# Design review: an antibody Fv against a bacterial Hint domain protein

The surface this Fv covers on its target, a bacterial Hedgehog/Intein (Hint) domain-containing protein, has two parts. The heavy chain lies mostly against strands bearing aromatic and aliphatic side chains, while the light chain meets loops rich in small and polar residues. Every structure and binding effect described here is computed, not measured.

Target sequence: MPDPITHYTPDSSSPAGDFFSVTPDDDTDLSIYCRALYIGTTGDLALISVGGTTVTFRNVAAGSILPVRASRVLDTGTTATDIVALW

Starting Fv: VH: EVQLVESGGGLVQPGGSLRLSCAASGYTISSGPIHWVRQAPGKGLEWVGMILVAFGFTRFNPNFKDRFTISADTSKNTAYLQMNSLRAEDTAVYYCATGNEDYPAFAYWGQGTLVTVSS VL: DIQMTQSPSSLSASVGDRVTITCKSSQSLLLESSGLNYLAWYQQKPGKAPKLLIYWASRLQSGVPSRFSGSGSGTDFTLTISSLQPEDFATYYCQQDFSTPFTFGQGTKVEIK

Folding the sequences together gives this model.
């Protein structure tokens, strides 16, 4: 399992903490595999797990957490917003 | 049975600080979010913010950013609301609340603790 | 932020009356993929914490009397008390839980004549 906080992305202004904002993108992996995803606005969440499985979670409520290890949050199929990766 | 008990309210001068506690029983605070909601005397309810205790992750109503922080102590099963730079308009009853596993609405509330900010 | 507007601000009614309270949101609270509306109703008596009555606009919370019901979708919601009882004297709040920051209506005070 990758260590969620061992290295920065190439952008030195990126947060070095346990959390970062996620912009859904069908073609880009998260910079660090997360332990969970927080959702600030209710919606559906499409993602690729660290094991490579594509799955869509329906009805993810605002202020809740998905305890899932994701490598990518897809734009297609994602209607939830204010997504934060938690390490 | 889930119970939430707030404490730490009282009288404080403008510009002062106060820390409120939310002690939980029948509910492990690291298993889900803890919310803070306040109600000024004779007024409605206002969401203050939340913590996901397992991650130390917080979110605030933008009206409170920079003045309030939320933390927790899992060994005491207790969440905290630290309030700084207090103003008269912060006078309110402060509640902690949480939902259940199935829906986001607040099924469990404490009885509240009163904070009075006046000279 | 999603603003919530309740109507009326207060009302007086007799025991046995049917009471309706409306709540309007500034944005849709409907998640179309599920058909769920993220709207809750609370009852609050003086000196007490709010009590959850209804979640997802129309689902009755466990232990809440069946005379309470919720309806509506999108931006317009209604709480109904089919036959008002003396213990229903309270202030009622709607709340959206669709998006943070969560927001409440200003409240409706129900007084018994």
């Amino acid at each position: 399992m990758p260590d969620p906080i061992t290295h920065y992305t190439p952008d030195s202004s990126s947060p070095a903490g346990d959390f970062f904002s996620v912009t859904p993108d069908d073609d880009t992996d998260l910079s660090i595999y997360c332990r969970a995803l927080y959702i600030g606005t209710t919606g559906d969440l499409a993602l690729i797990s660290v094991g490579g499985t594509t799955v869509t979670f329906r009805n993810v409520a605002a202020g809740s957490i998905l305890p899932v290890r994701a490598s990518r949050v897809l734009d297609t199929g994602t209607t939830a917003t204010d997504i934060v990766a938690l390490w | 049975e889930v119970q939430l008990v707030e404490s730490g309210g009282g009288l404080v001068q403008p510009g002062g600080s106060l820390r409120l506690s939310c002690a939980a029983s029948g509910y492990t605070i690291s298993s889900g979010p803890i919310h803070w909601v306040r109600q000024a005397p004779g007024k409605g309810l206002e969401w203050v913010g939340m913590i996901l205790v397992a991650f130390g992750f917080t979110r605030f109503n933008p009206n409170f950013k920079d003045r309030f922080t939320i933390s927790a102590d899992t060994s005491k099963n207790t969440a905290y609301l630290q309030m700084n730079s207090l103003r008269a308009e912060d006078t309110a009853v402060y509640y902690c609340a949480t939902g259940n596993e199935d829906y986001p609405a607040f099924a469990y509330w404490g009885q509240g603790t009163l904070v009075t900010v006046s000279s | 932020d999603i603003q919530m507007t309740q109507s009326p601000s207060s009302l007086s009614a007799s025991v046995g009356d049917r009471v309706t309270i409306t709540c309007k949101s500034s944005q849709s609270l409907l998640l179309e993929s599920s058909g769920l509306n993220y709207l809750a109703w609370y009852q609050q008596k003086p000196g007490k914490a709010p009590k959850l009555l209804i979640y997802w606009a129309s689902r009755l919370q466990s232990g809440v009397p069946s005379r309470f019901s919720g309806s509506g979708s999108g931006t317009d919601f209604t709480l109904t008390i089919s036959s008002l009882q003396p213990e229903d004297f309270a202030t009622y709040y709607c709340q959206q839980d669709f998006s943070t920051p969560f927001t409440f209506g200003q409240g409706t005070k129900v007084e018994i004549k």

Numbering runs sequentially along each chain, without an antibody numbering scheme. At the start, CDR-H2 covers target F19, A36, Y38, I65, V84 and L86. CDR-L3 follows the target loop from G40 to T42, and CDR-L1 reaches target G43, D44 and N59. Each step alters the current lead, the best design so far.

## 1. Heavy R59->M, light S34->L and light S99->Q

Predicted affinity for the variant with heavy R59->M, light S34->L and light S99->Q drops sharply, and the starting design remains the lead. All three original residues make polar contacts: heavy R59 forms a salt bridge with target D82 while resting on target Y38, light S34 hydrogen-bonds to target N59, and light S99 to target T41.

Methionine and leucine side chains cannot replace those bonds, and glutamine carries its polar group farther out than serine. The variant has no reliable pose, so any of these could be responsible.

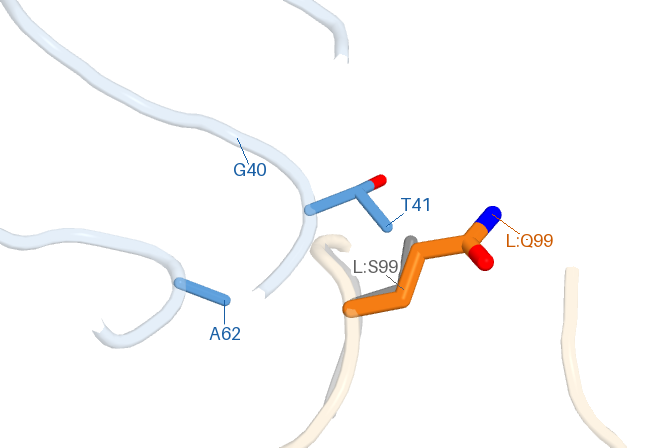
Light S99->Q overlaid on the earlier pose near target G40, T41 and A62, with the old side chain gray, the new one orange and target residues blue. Throughout, dashed lines are the polar contacts of just the one model drawn; the discussion ignores those that don't recur across predictions.

## 2. Heavy F57->W, heavy R59->E and light L31->Q

With heavy F57->W, heavy R59->E and light L31->Q, the binder is predicted to fall far short of the current lead. In the lead, heavy F57 sits among target F19, Y38, V84 and L86, and light L31 lies against target G43 and N59.

The variant cannot be placed with confidence. Tryptophan may crowd the hydrophobic patch, glutamate may repel target D82, and glutamine may pack less well than leucine, but the effects are not separated.

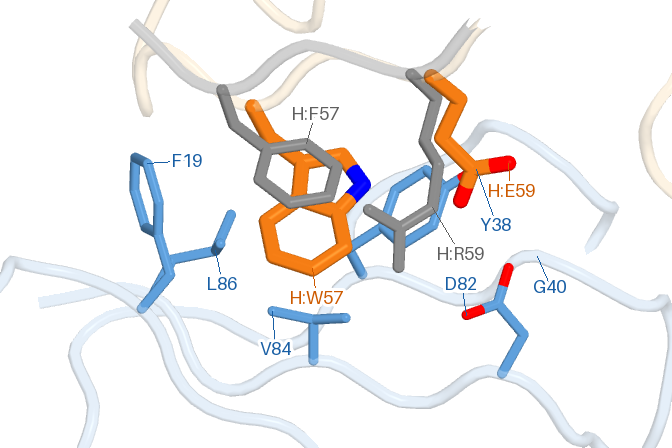
Heavy F57->W and R59->E overlaid on the earlier pose, with target F19, Y38, D82, V84 and L86.

## 3. Heavy F55->L

Heavy F55->L makes modelled binding much weaker and is dropped. The phenylalanine covers target A36, I65 and L86, whereas the leucine variant yields no dependable complex. Leucine is also hydrophobic, so this single change suggests that the site needs the reach or flat face of a ring.

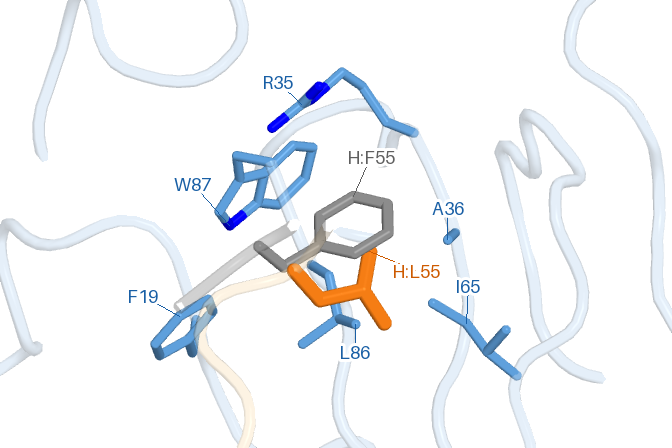
Heavy F55->L overlaid on the earlier pose, near target R35, A36, I65 and L86.

## 4. Heavy F55->Y

With heavy F55->Y, affinity is expected to increase, and this variant becomes the current lead. Tyrosine keeps the contacts with target A36, I65 and L86 and adds packing against target R35. Elsewhere, light Y38 gains a hydrogen bond to target N59.

A plausible reading is that the ring preserves the hydrophobic fit while the hydroxyl extends it toward the patch's more polar rim.

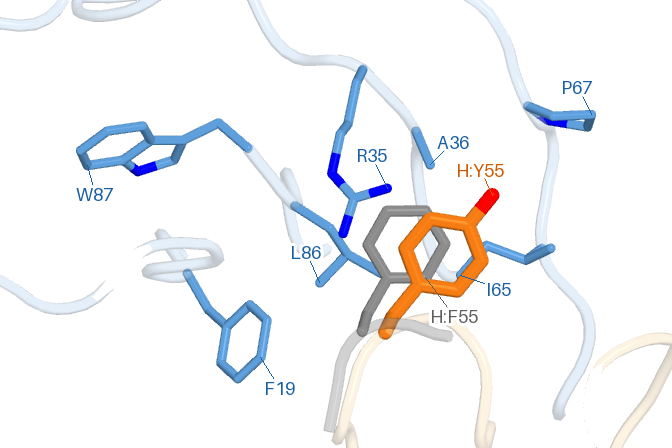
Heavy F55->Y with target R35, A36, I65, P67 and L86.

## 5. Heavy Y55->N, light L31->M and light L36->M

Computed binding strength with heavy Y55->N, light L31->M and light L36->M is far lower than for the current lead, which stays. Before the changes, light L31 contacts target T42, G43 and N59, and light L36 only grazes target N59. No trustworthy pose shows where the replacements sit.

Asparagine removes the ring at heavy 55, which fits the loss with leucine in step 3, although the two flexible methionines may contribute.

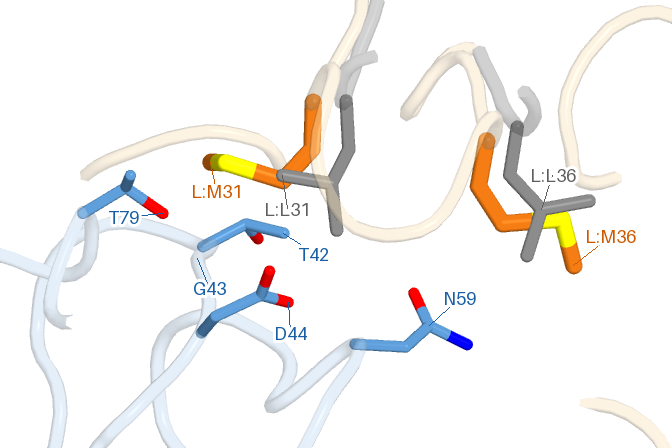
Light L31->M and L36->M overlaid on the earlier pose, with target T42, G43, D44 and N59.

## 6. Heavy F57->D, light F98->L and light S99->G

Predicted affinity goes down steeply with heavy F57->D, light F98->L and light S99->G, and none is kept. In the lead, light F98 lies against target T41 and T42 and hydrogen-bonds to the latter through its backbone, while light S99 bonds to target T41.

The variant's pose is uncertain. Aspartate would bring a charge into the hydrophobic patch under heavy 57, and the light chain changes could loosen CDR-L3 by removing a ring and a hydroxyl and adding flexibility.

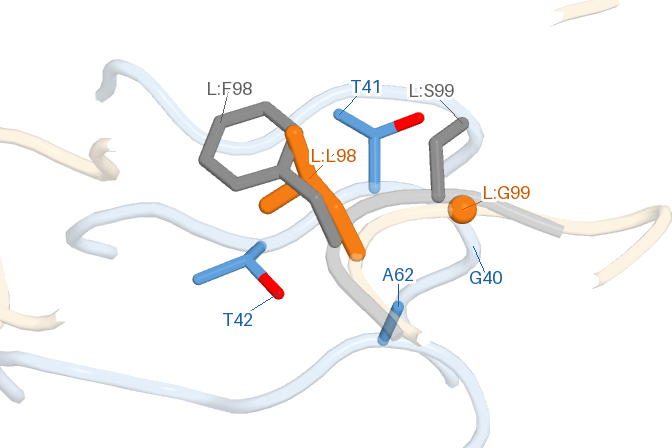
Light F98->L and S99->G overlaid on the earlier pose, beside target G40, T41, T42 and A62.

## 7. Heavy L52->F, light L36->I and light Y38->F

Carrying heavy L52->F, light L36->I and light Y38->F, the binder is predicted to outperform the current lead, and all three changes go forward. Heavy F52 retains the leucine's contacts with target Y38 and I65 and extends to target G63 and S64. Light I36, like its predecessor, hardly reaches target N59.

Light F38 stays on target T42 but gives up contact with target A61 and the hydrogen bond to target N59, so that bond appears dispensable. The wider coverage at heavy 52 could help, but this step isolates no single change.

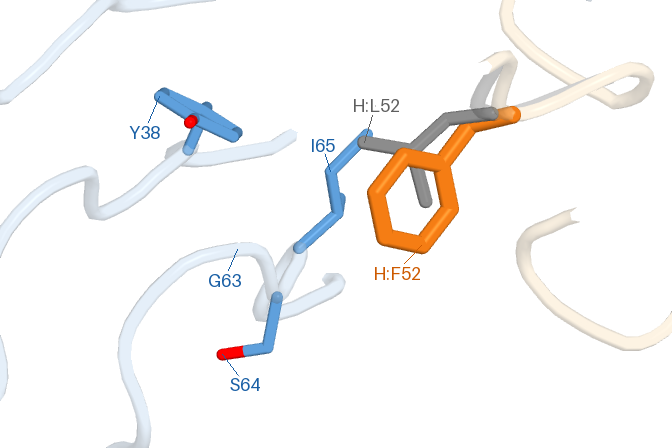
Heavy L52->F with target Y38, G63, S64 and I65.

## 8. Heavy R59->Y

Heavy R59->Y makes predicted binding weaker, so arginine stays. Tyrosine still rests on target Y38 and newly touches target H7 and Y8, while light T100 gains a hydrogen bond to target Y38. The salt bridge to target D82 is gone.

The added contacts do not compensate, which suggests that a flexible, positive side chain suits this spot beside an aromatic ring and an acid.

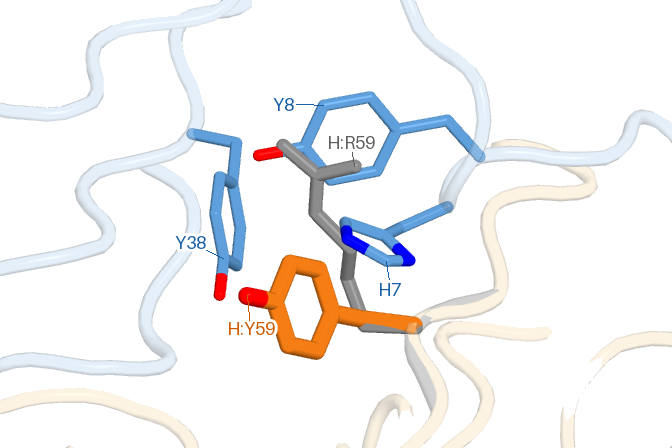
Heavy R59->Y with target H7, Y8 and Y38, the earlier binder overlaid on the new pose.

## 9. Heavy F52->I

After heavy F52->I, affinity is expected to stay about the same, and the lead keeps phenylalanine. Isoleucine holds target Y38 and I65 but loses target G63 and S64, and heavy M50 comes off target Y38.

Those contacts seem to be worth little. Position 52 apparently accepts different hydrophobic shapes, a reason for caution in crediting its ring with the gain in step 7.

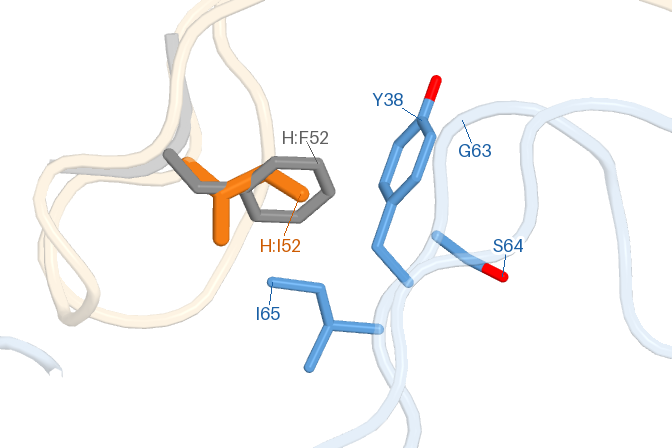
Heavy F52->I with target Y38, G63, S64 and I65.

## 10. Heavy R59->Y, heavy P104->F and light D97->Y

Modelled binding strength with heavy R59->Y, heavy P104->F and light D97->Y is far below that of the current lead, and the set is discarded. Heavy Y59 keeps target Y38 without the salt bridge. Heavy F104 touches target A61 as the proline does, and light 97 only skims target T42 and A62 in either form.

The pose shifts, and light S34 loses its packing on target N59. Heavy R59->Y is already unfavorable alone, and the two other bulky rings may compound it by changing how the Fv sits.

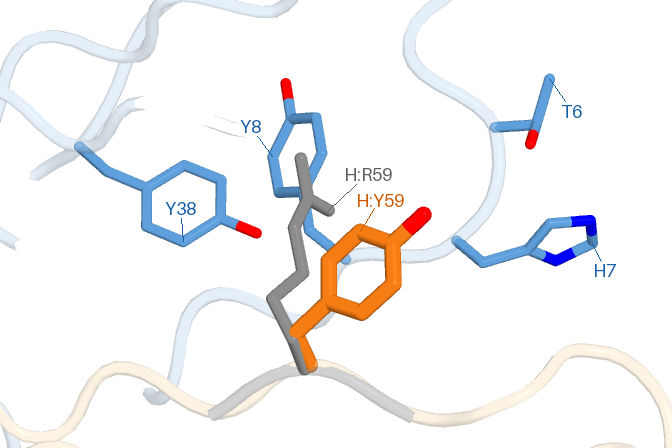
Heavy R59->Y with target T6, H7, Y8 and Y38, the earlier binder overlaid on the new pose.

## 11. Heavy Y103->G, heavy A105->G and light T100->V

Predicted affinity for the variant with heavy Y103->G, heavy A105->G and light T100->V goes up, making it the current lead. Light V100 preserves the backbone-to-backbone hydrogen bond with target G40 and trades threonine's additional bond for packing on target G40 and A62. Valine is close to threonine in shape but nonpolar, which may suit these small residues.

Neither CDR-H3 position contacts the target steadily, before or after. Target A61 loses heavy P104 and gains light F38. The glycines could act indirectly through loop shape, so the gain belongs to the set.

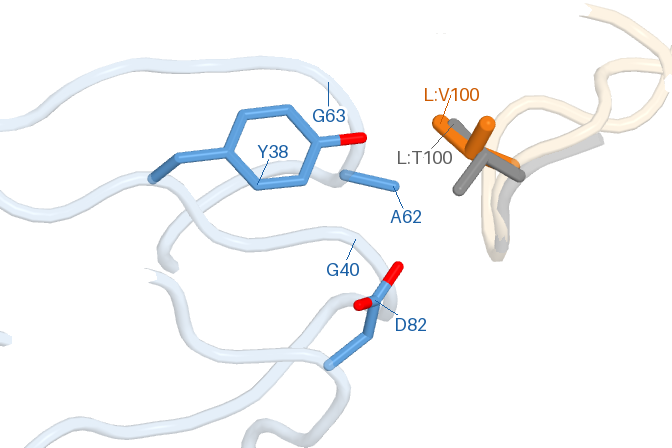
Light T100->V with target Y38, G40, A62, G63 and D82.

## 12. Heavy G56->D, heavy D102->P and light F38->Y

With heavy G56->D, heavy D102->P and light F38->Y, the binder is computed to underperform the current lead by a wide margin, so the lead stands. Heavy 56 loses its faint contact with target F19, and heavy 102 has no steady contact either way. Light Y38 keeps target T42 but loses target A61, and heavy M50 leaves target Y38.

These modest differences do not explain so large a loss. Removing a glycine and introducing a proline both restrict the backbone, so loop strain is one possibility.

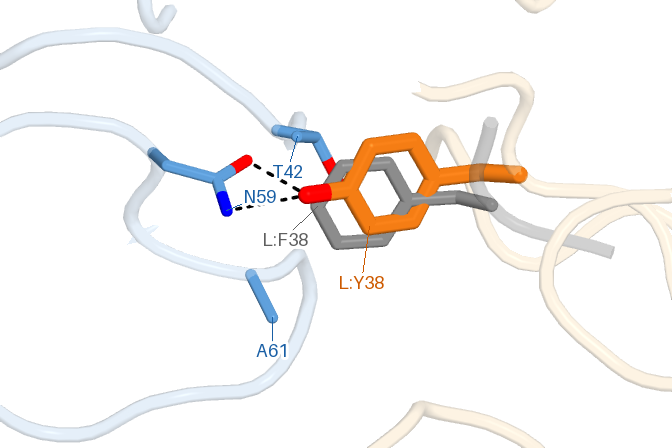
Light F38->Y with target T42, N59 and A61.

## 13. Heavy T58->R

Heavy T58->R makes essentially no difference to predicted binding and is not carried forward. Neither side chain engages the target steadily. Next to it, heavy F57 gains contact with target I65 and heavy R59 loses its salt bridge to target D82.

The two effects may cancel, or the salt bridge may be only part of what arginine offers over tyrosine in step 8.

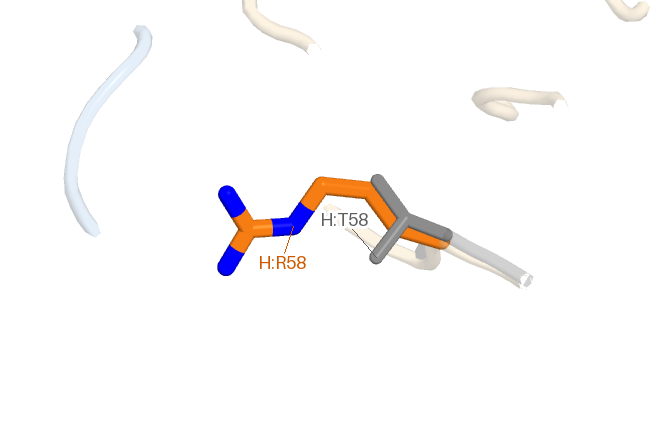
Heavy T58->R, the earlier binder overlaid on the new pose, with no target residue near enough to draw.

## 14. Heavy D102->P, light L30->I and light F38->Y

Given heavy D102->P, light L30->I and light F38->Y, affinity is expected to decrease greatly, leaving the lead unchanged. Of the original residues, only light F38 has steady contacts, with target T42 and A61. The variant has no credible pose.

This step shares the proline and the tyrosine with step 12. Since earlier leads accommodate light Y38, distortion of CDR-H3 by proline is a reasonable suspicion, but neither change is tested alone.

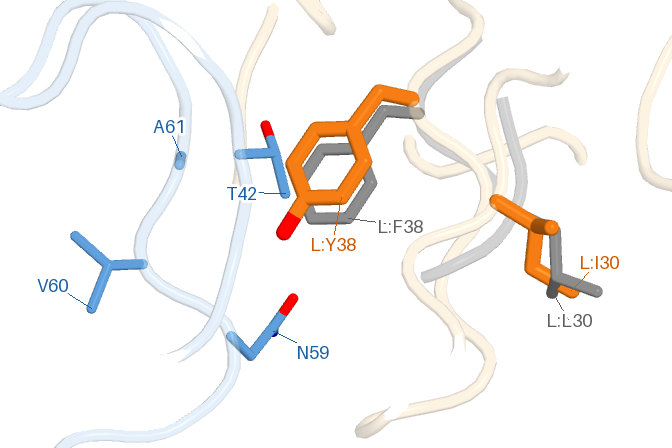
Light F38->Y and L30->I overlaid on the earlier pose, with target T42, N59, V60 and A61.

## 15. Light W56->H, light F98->D and light S99->F

Predicted binding strength with light W56->H, F98->D and S99->F is much lower than for the current lead, and none is retained. Light W56, in CDR-L2, has no steady contact, whereas light F98 and S99 together hold target T41 and T42.

No pose is dependable enough to inspect. Aspartate replaces a packing ring with a charge, and phenylalanine puts bulk where a small hydroxyl bonds. As in step 6, disruption of CDR-L3 is plausible.

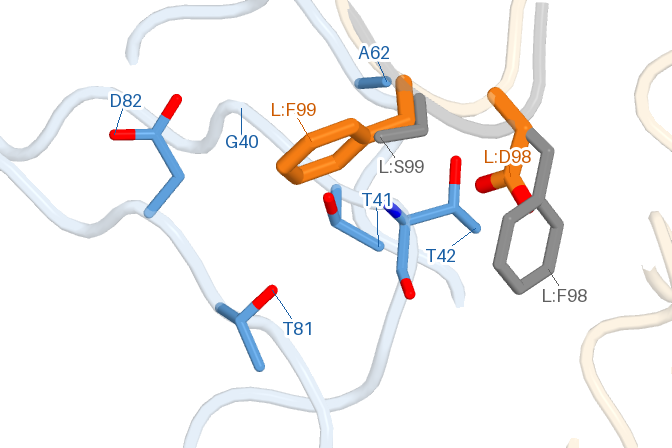
Light F98->D and S99->F overlaid on the earlier pose, near target G40, T41, T42 and A62.

## The resulting design

The best design is the lead from step 11. It carries heavy L52->F, F55->Y, Y103->G and A105->G, with light L36->I, Y38->F and T100->V. It is predicted to bind far better than the start, and confidence in its modelled interface is moderate.

Final Fv: VH: EVQLVESGGGLVQPGGSLRLSCAASGYTISSGPIHWVRQAPGKGLEWVGMIFVAYGFTRFNPNFKDRFTISADTSKNTAYLQMNSLRAEDTAVYYCATGNEDGPGFAYWGQGTLVTVSS VL: DIQMTQSPSSLSASVGDRVTITCKSSQSLLLESSGINFLAWYQQKPGKAPKLLIYWASRLQSGVPSRFSGSGSGTDFTLTISSLQPEDFATYYCQQDFSVPFTFGQGTKVEIK

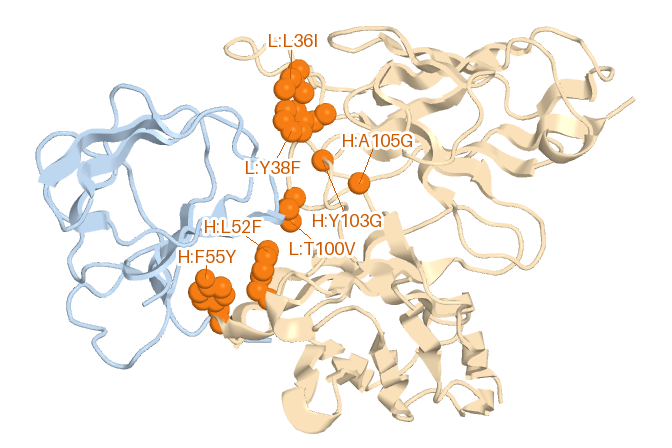
The final complex, with the target pale blue, the binder pale orange and side chains that differ from the start as orange spheres.

## What this target wants from a binder

On the target's strands, the predictions favor a largely hydrophobic CDR-H2. The clearest preference is for a ring at heavy 55, with tyrosine ahead of phenylalanine and leucine far behind. Heavy 52 accepts phenylalanine or isoleucine over target Y38 and I65, alongside heavy M50. Heavy 59 prefers arginine to tyrosine near target Y38 and D82. Heavy F57 looks worth keeping, though it is only replaced in combinations.

On the target's loops, the favored design keeps backbone hydrogen bonds from light F98 to target T42 and from light V100 to target G40, with a small hydroxyl at light 99 for target T41. Nonpolar light L31, F38 and F102 supply the surrounding packing, and light S33 bonds to target D44. These assignments rest on contacts and grouped changes, so they are less certain.

The predictions argue against removing the ring at heavy 55 or the arginine at heavy 59. More tentatively, they disfavor acidic residues at heavy 57 or 59, replacing light F98 and S99 together, adding bulk at heavy 104 and light 97, and pairing proline at heavy 102 with tyrosine at light 38.